Q: What is the target?

A: It is a DUF2383 domain-containing protein from Eubacteriales, or possibly one domain of it.

Target sequence: MHHENTNLLNEVSKASKMGIDAINILLPKIKKEDLKKELKDQCSEYQKLQAKANEAMSEYNVTPSKEKMMEQTMLWGSIQMNTLLDSSEQHIAEMMINGTTMGIIDMTKKLNELEQPKAKEKEIAEEFIENSQAYIDMWKNYL

Q: The starting minibinder is: SSIFFFFFYAWAYAIYRVARELGDDEDIELLREVVDEGDGPDELLAIARRVARKLLRARRRRA

The predicted pose of the binder on its target:
């Protein structure tokens, strides 16, 4: 069984789940409805992309790997502490831009490490990057 | 991975901002040591809990 394409798919699934988890930690802290809507929209796109990556992996009988406990702890702690003093829409936008940018950096590095990624895997990874950039551009409106 | 270090430093910076708001020079120094020595999340969490409790107590006094 050939698993060479599943590394990039697994990275999309993990990055999407990290985004879902981050937004779910943030949502209870948000009062403004337009800010909630933007977070829910981005979360929905992560969910769609996670489902795409997971479905593609299931065709190879591969299960998505879980996030490491350490990364989950750092995500949770970072968000909790960052919102303790300041949950203004400008600060939330800064947090979203920073986290989403790191996702682009990591995914772009993973994509560039592959010499001949399969077309489907490349397409899904590029969709992650393109969606992420569009959300960064949207969040700039709240700075 | 780079995401781990990003969130570690984002968390550390957030603790610093809260401690600075409180004038909590002791926790600022402890935080610097944790970051400089590359300690793990347990040490960072311990400082975060102390700083958060101090902030919440300060807010109750103002309420």
């Amino acid at each position: 069984m050939h698993h060479e394409n599943t590394n990039l798919l697994n990275e999309v699934s993990k990055a999407s789940k990290m985004g879902i988890d981050a937004i779910n930690i943030l949502l209870p802290k948000i009062k403004k409805e337009d800010l909630k809507k933007e977070l829910k929209d981005q979360c929905s796109e992560y969910q769609k992309l996670q489902a795409k990556a997971n479905e593609a992996m299931s065709e190879y009988n591969v299960t998505p790997s879980k996030e490491k406990m350490m990364e989950q702890t750092m995500l949770w702690g970072s968000i909790q502490m960052n919102t303790l003093l300041d949950s203004s829409e400008q600060h939330i936008a800064e947090m979203m831009i920073n986290g989403t940018t790191m996702g682009i950096i990591d995914m772009t590095k993973k994509l560039n490490e592959l010499e001949q990624p399969k077309a489907k895997e490349k397409e899904i990874a590029e969709e992650f990057i393109e969606n992420s950039q569009a959300y960064i551009d949207m969040w700039k409106n709240y700075l | 991975s780079s995401i781990f270090f990003f969130f570690f430093y984002a968390w550390a910076y957030a603790i610093y901002r809260v401690a600075r708001e409180l004038g909590d020079d002791e926790d600022i120094e402890l935080l610097r040591e944790v970051v400089d020595e590359g300690d793990g999340p347990d040490e960072l969490l311990a400082i975060a809990r102390r700083v958060a409790r101090k902030l919440l107590r300060a807010r109750r006094r103002r309420a």

Where does it sit?

A: Its helices 1 and 3 cover a largely helical, methionine-rich site, running from target Met70 to Leu85 and including Met18 and part of the stretch from Asn98 to Lys109. All structures and binding changes here are computed by a predictive model, not measured.

Q: Binder Trp11, in helix 1, packs against target Thr73, Met74, Gly77, Ser78 and Met81 and hydrogen-bonds to Gly77's backbone. What does Trp11 to His do?

A: Predicted affinity falls. Histidine keeps the hydrogen bond but loses Thr73 and Met74, so a smaller, polar ring probably covers this greasy surface less well. The starting design remains the baseline, the best so far.

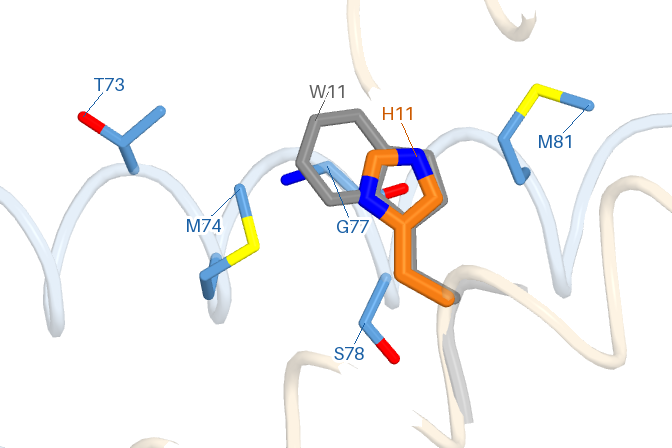
Trp11 to His near target Met74, Gly77 and Met81, with the old side chain gray, the new one orange and target residues blue. Here and below, any dashes link polar atoms that lie close in one sampled model; the text goes by what most predictions agree on, which may be fewer bonds.

Q: What about Trp11 to Leu with Phe4 to Leu? Phe4, also in helix 1, lies against target Met70, Glu71 and Met74.

A: The pair is expected to enhance affinity and becomes the baseline. Both leucines touch Met74, and Leu11 keeps Ser78 and Met81 without the hydrogen bond. Binder Leu45 and Ala48 gain contacts, so trimming the rings may let helix 3 settle closer, though neither substitution is isolated.

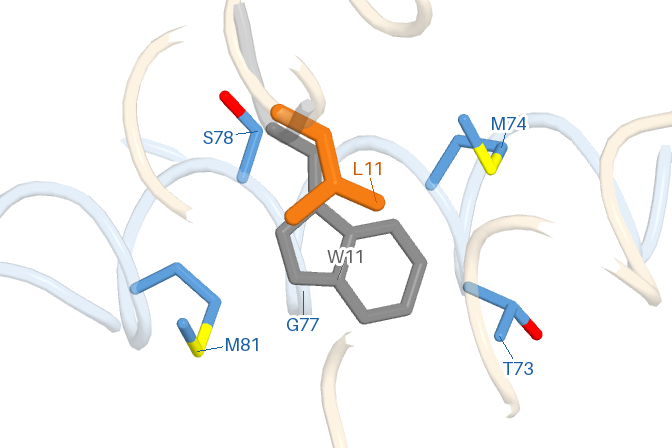
Trp11 to Leu beside target Met74, Ser78 and Met81.

Q: In helix 1, Ala14 contacts target Met81 and Asn82, and Ile15 grazes Met81. How do Ala14 to Asn and Ile15 to Trp fare?

A: Predicted affinity drops sharply, and the baseline stands. No reliable binding arrangement emerges, so crowding by the larger side chains is only a guess.

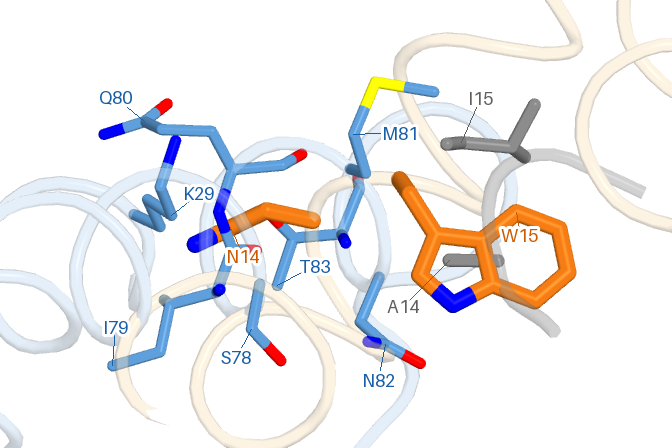
Ala14 to Asn and Ile15 to Trp, overlaid on the earlier pose near target Met81 and Asn82.

Q: And Ile15 to Leu with Ala10 to Leu? Ala10, in the same helix, has a backbone hydrogen bond to target Asn82.

A: This is predicted to be strongly deleterious and is discarded. The binder's placement is again uncertain. Both designs replace Ile15, but never alone, so the cause is unresolved.

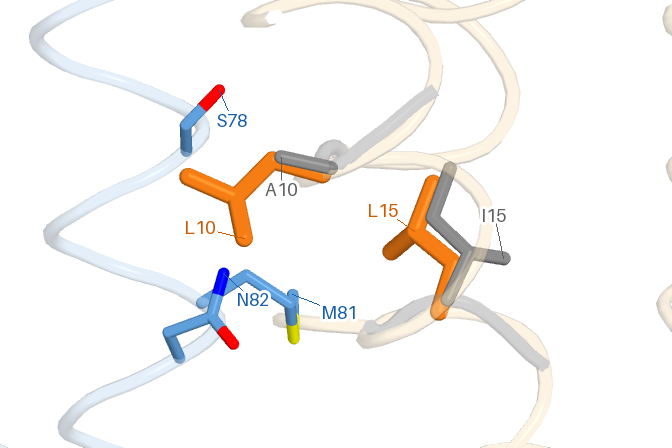
Ala10 to Leu and Ile15 to Leu near target Ser78, Met81 and Asn82.

Q: Leu45, in helix 3, rests on target Thr73 and Met74. What follows from Leu45 to Met?

A: It is predicted to be neutral, so leucine stays. Methionine also reaches target Trp76 and Gly77, but added contact need not mean added benefit.

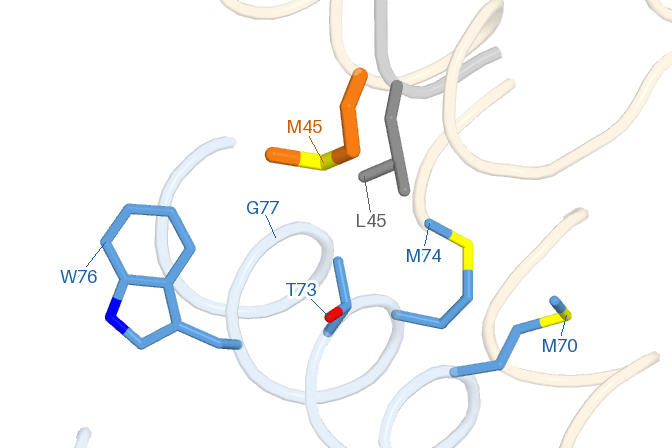
Leu45 to Met beside target Thr73, Met74, Trp76 and Gly77.

Q: Ala10 and Ala14 both meet target Asn82, and Ala14 also meets Met81. What about Ala10 to Val with Ala14 to Gly?

A: Predicted affinity rises, and both enter the baseline. Val10 adds packing on target Ser78, while Gly14 only brushes Met81 and Asn82. Binder Phe7 gains a backbone hydrogen bond to Ser78, and Val18 reaches target Leu84. Glycine usually destabilizes helices, but here it may allow a closer approach.

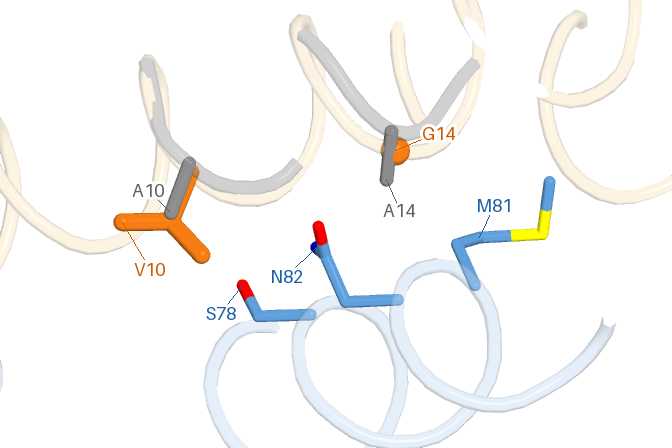
Ala10 to Val and Ala14 to Gly facing target Ser78, Met81 and Asn82.

Q: Val18, in helix 1, contacts target Met81, Leu84 and Leu85, while Ala52, in helix 3, skims Met81 and Leu84. How do Val18 to Leu and Ala52 to Val do?

A: They are expected to reduce affinity greatly and are dropped. Both touch Met81 but lose Leu84. Binder Leu55 loses Leu84 and Leu85, and Arg59 loses its hydrogen bond to Leu84's backbone. The extra bulk plausibly pushes helix 3 off this target loop.

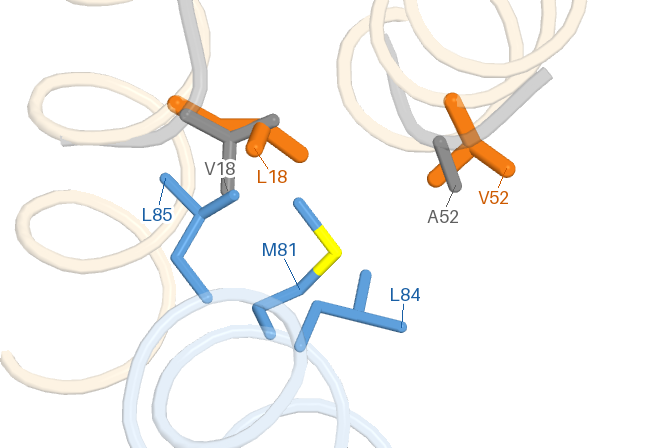
Val18 to Leu and Ala52 to Val near target Met81, Leu84 and Leu85.

Q: In helix 1, Phe6 covers target Asn98, Gly99 and Met102, and Phe8 touches Met74. What of Phe6 to Asp with Phe8 to Leu?

A: Predicted affinity is far lower, so both phenylalanines stay. Leu8 still touches Met74, but Asp6 keeps only Met102. A short, charged group probably replaces the flat ring poorly, though Leu8 may contribute.

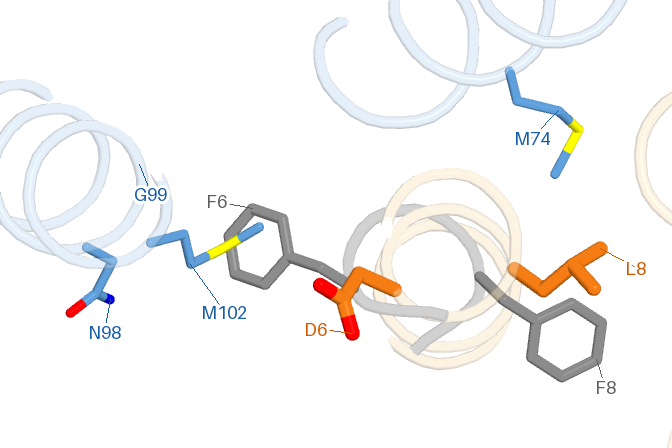
Phe6 to Asp and Phe8 to Leu with target Met74, Asn98, Gly99 and Met102.

Q: Leu4 now lies against target Glu71, and Val10 against Ser78. What do the reversions Leu4 to Phe and Val10 to Ala give?

A: Predicted affinity hardly moves, and the baseline is retained. Phe4 only grazes target Met70, Glu71 and Met74, and both Val10's packing and Phe7's hydrogen bond disappear. Unless the reversions offset each other, this suggests Leu11 and Gly14 matter more than their partner substitutions.

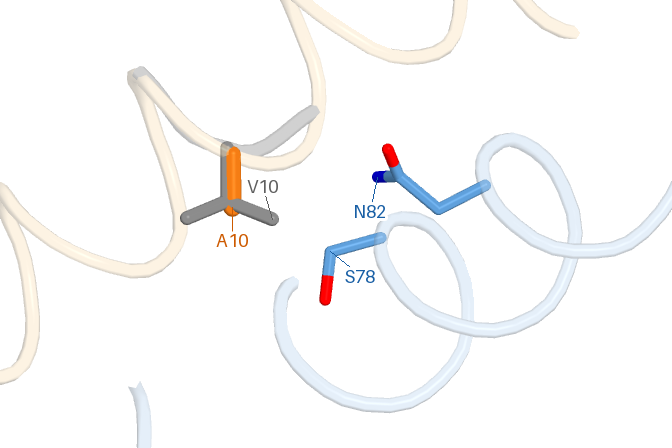
Val10 to Ala beside target Ser78 and Asn82.

Q: Phe8 packs against target Met74, which Leu44 in helix 3 just reaches. What happens with Phe8 to Trp and Leu44 to Val?

A: The pair is predicted to be highly deleterious and is not kept. Trp8 still contacts Met74, while Val44 has no lasting target contact. So small a contact change leaves the loss unexplained.

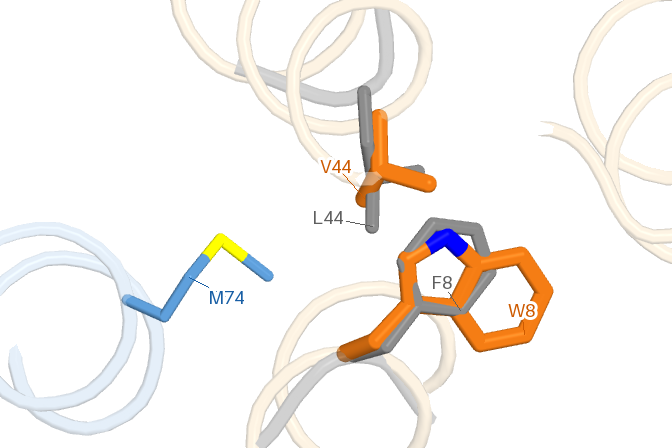
Phe8 to Trp and Leu44 to Val near target Met74.

Q: Ser2, at the start of helix 1, lightly touches target Met102, Asp106 and Lys109. And Ser2 to Ala?

A: Predicted affinity is about the same, and serine stays. Alanine only brushes Met102, suggesting the hydroxyl adds little.

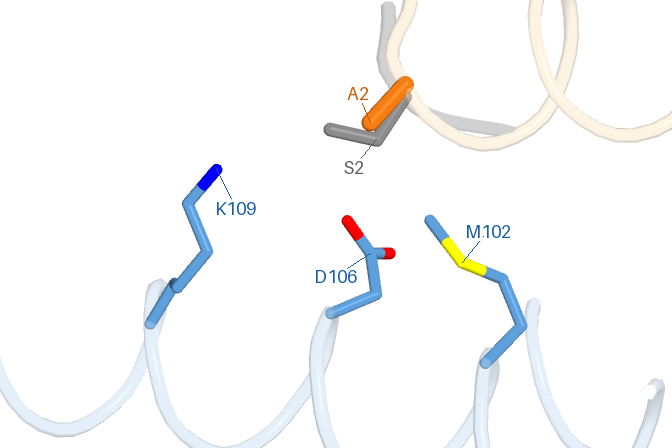
Ser2 to Ala near target Met102, Asp106 and Lys109.

Q: Returning to the binder residues beside target Met74, what about Phe8 to Trp with Leu44 to Phe?

A: Predicted affinity falls steeply, leaving the baseline in place. The model finds no convincing pose. Trp8 is the shared suspect in these two designs, but both also remove Leu44.

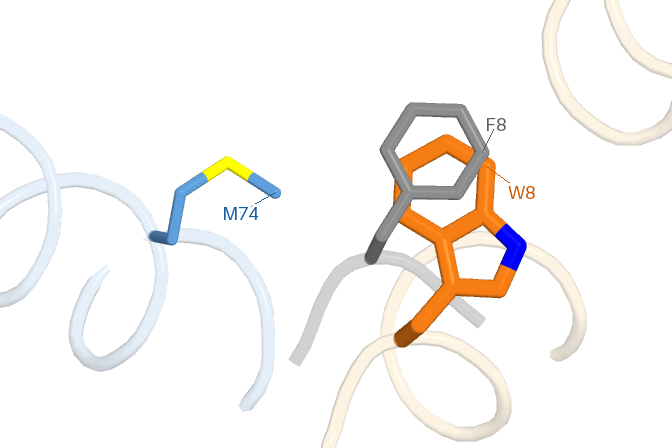
Phe8 to Trp, overlaid on the earlier pose beside target Met74.

Q: Phe7, in helix 1, contacts target Met18, Met74 and Leu75, with that backbone hydrogen bond to Ser78. What does Phe7 to Leu do?

A: Predicted affinity is higher, making this the baseline. Leucine keeps Met74, Leu75 and the hydrogen bond, while binder Ile3 takes over Met18. A compact hydrophobic group seems to fit better than the ring.

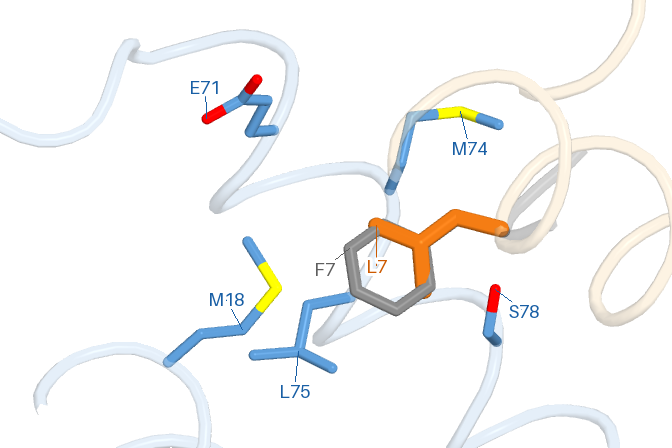
Phe7 to Leu among target Met18, Met74, Leu75 and Ser78.

Q: With Leu7 so placed and binder Ser1, in the terminal loop, grazing target Glu71, how do Ser1 to Thr and Leu7 to Arg fare?

A: They are expected to reduce affinity substantially, and neither is adopted. Thr1 makes no steady contact. Arg7 keeps leucine's contacts and adds Met18, and binder Ser2 hydrogen-bonds to target Asp106. Placing a charge among hydrophobic residues likely costs more than those gains repay.

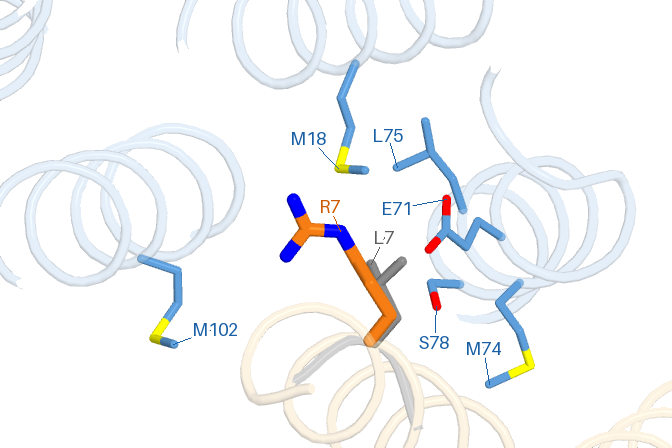
Leu7 to Arg among target Met18, Met74, Leu75 and Ser78.

Q: Leu31 and Glu37, in helix 2, have no regular target contact. What about Leu31 to Val with Glu37 to Ala?

A: The pair is predicted to be neutral and is left out. Neither new residue engages the target, which probably explains it.

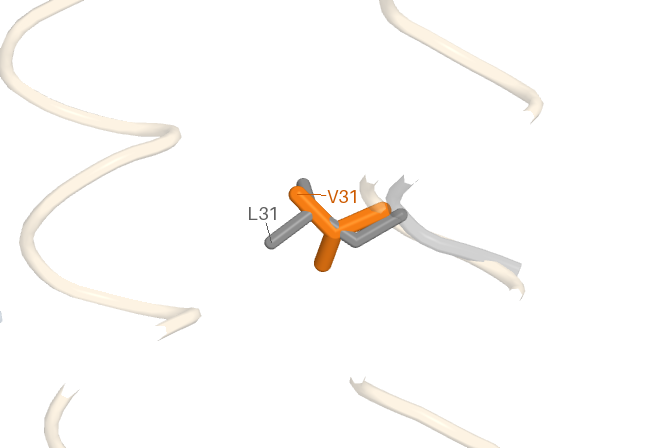
Leu31 to Val, with no target residue near enough to draw.

Q: Glu21, in helix 1, leans on target Leu85. What does Glu21 to His change?

A: Predicted affinity is essentially unchanged, so glutamate remains. Histidine also contacts Leu85, suggesting the negative charge is dispensable.

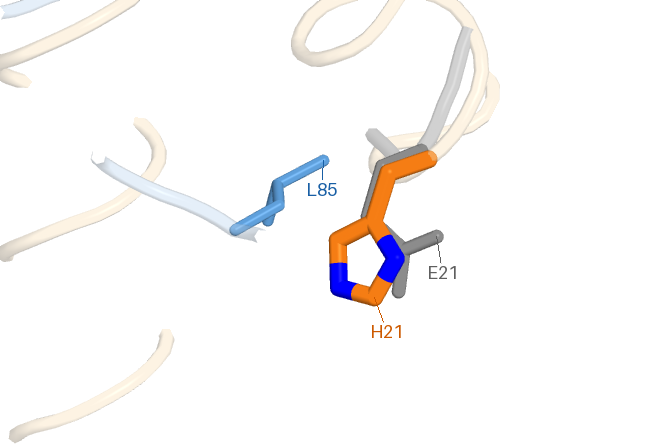
Glu21 to His beside target Leu85.

Q: Which design is best overall?

A: The one carrying Phe4 to Leu, Phe7 to Leu, Ala10 to Val, Trp11 to Leu and Ala14 to Gly. Its predicted affinity is far higher than the start's, and its interface is confidently modelled.

Final sequence: SSILFFLFYVLAYGIYRVARELGDDEDIELLREVVDEGDGPDELLAIARRVARKLLRARRRRA

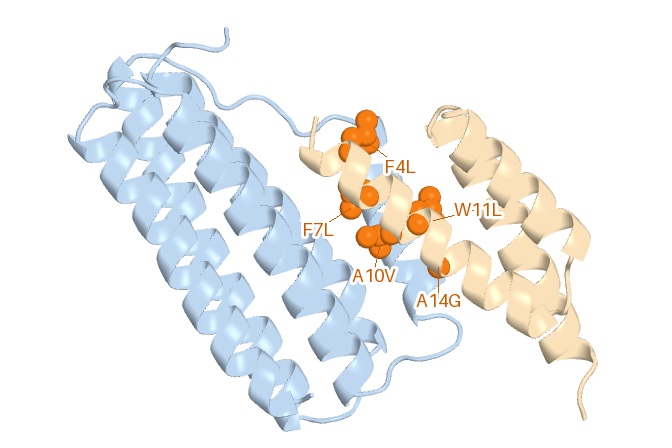
The final complex, with the target pale blue, the binder pale orange and side chains that differ from the start as orange spheres.

Q: What does this target want from a binder?

A: The predictions favor close hydrophobic packing along target Met74, Leu75, Ser78 and Met81, with leucines at binder positions 7 and 11 and, probably, a minimal residue at 14. They favor keeping Phe6 over target Asn98, Gly99 and Met102, Phe8 and Leu44 by Met74, and Ile15 by Met81. Modest side chains at 18 and 52 appear to let binder Leu55 and Arg59 reach the target's Leu84 loop. Positions 2, 21 and 45 tolerate the alternatives tried.

The predictions disfavor histidine at 11 and, judging from paired substitutions only, charge at 6 or 7, tryptophan at 8, and extra bulk around target Met81.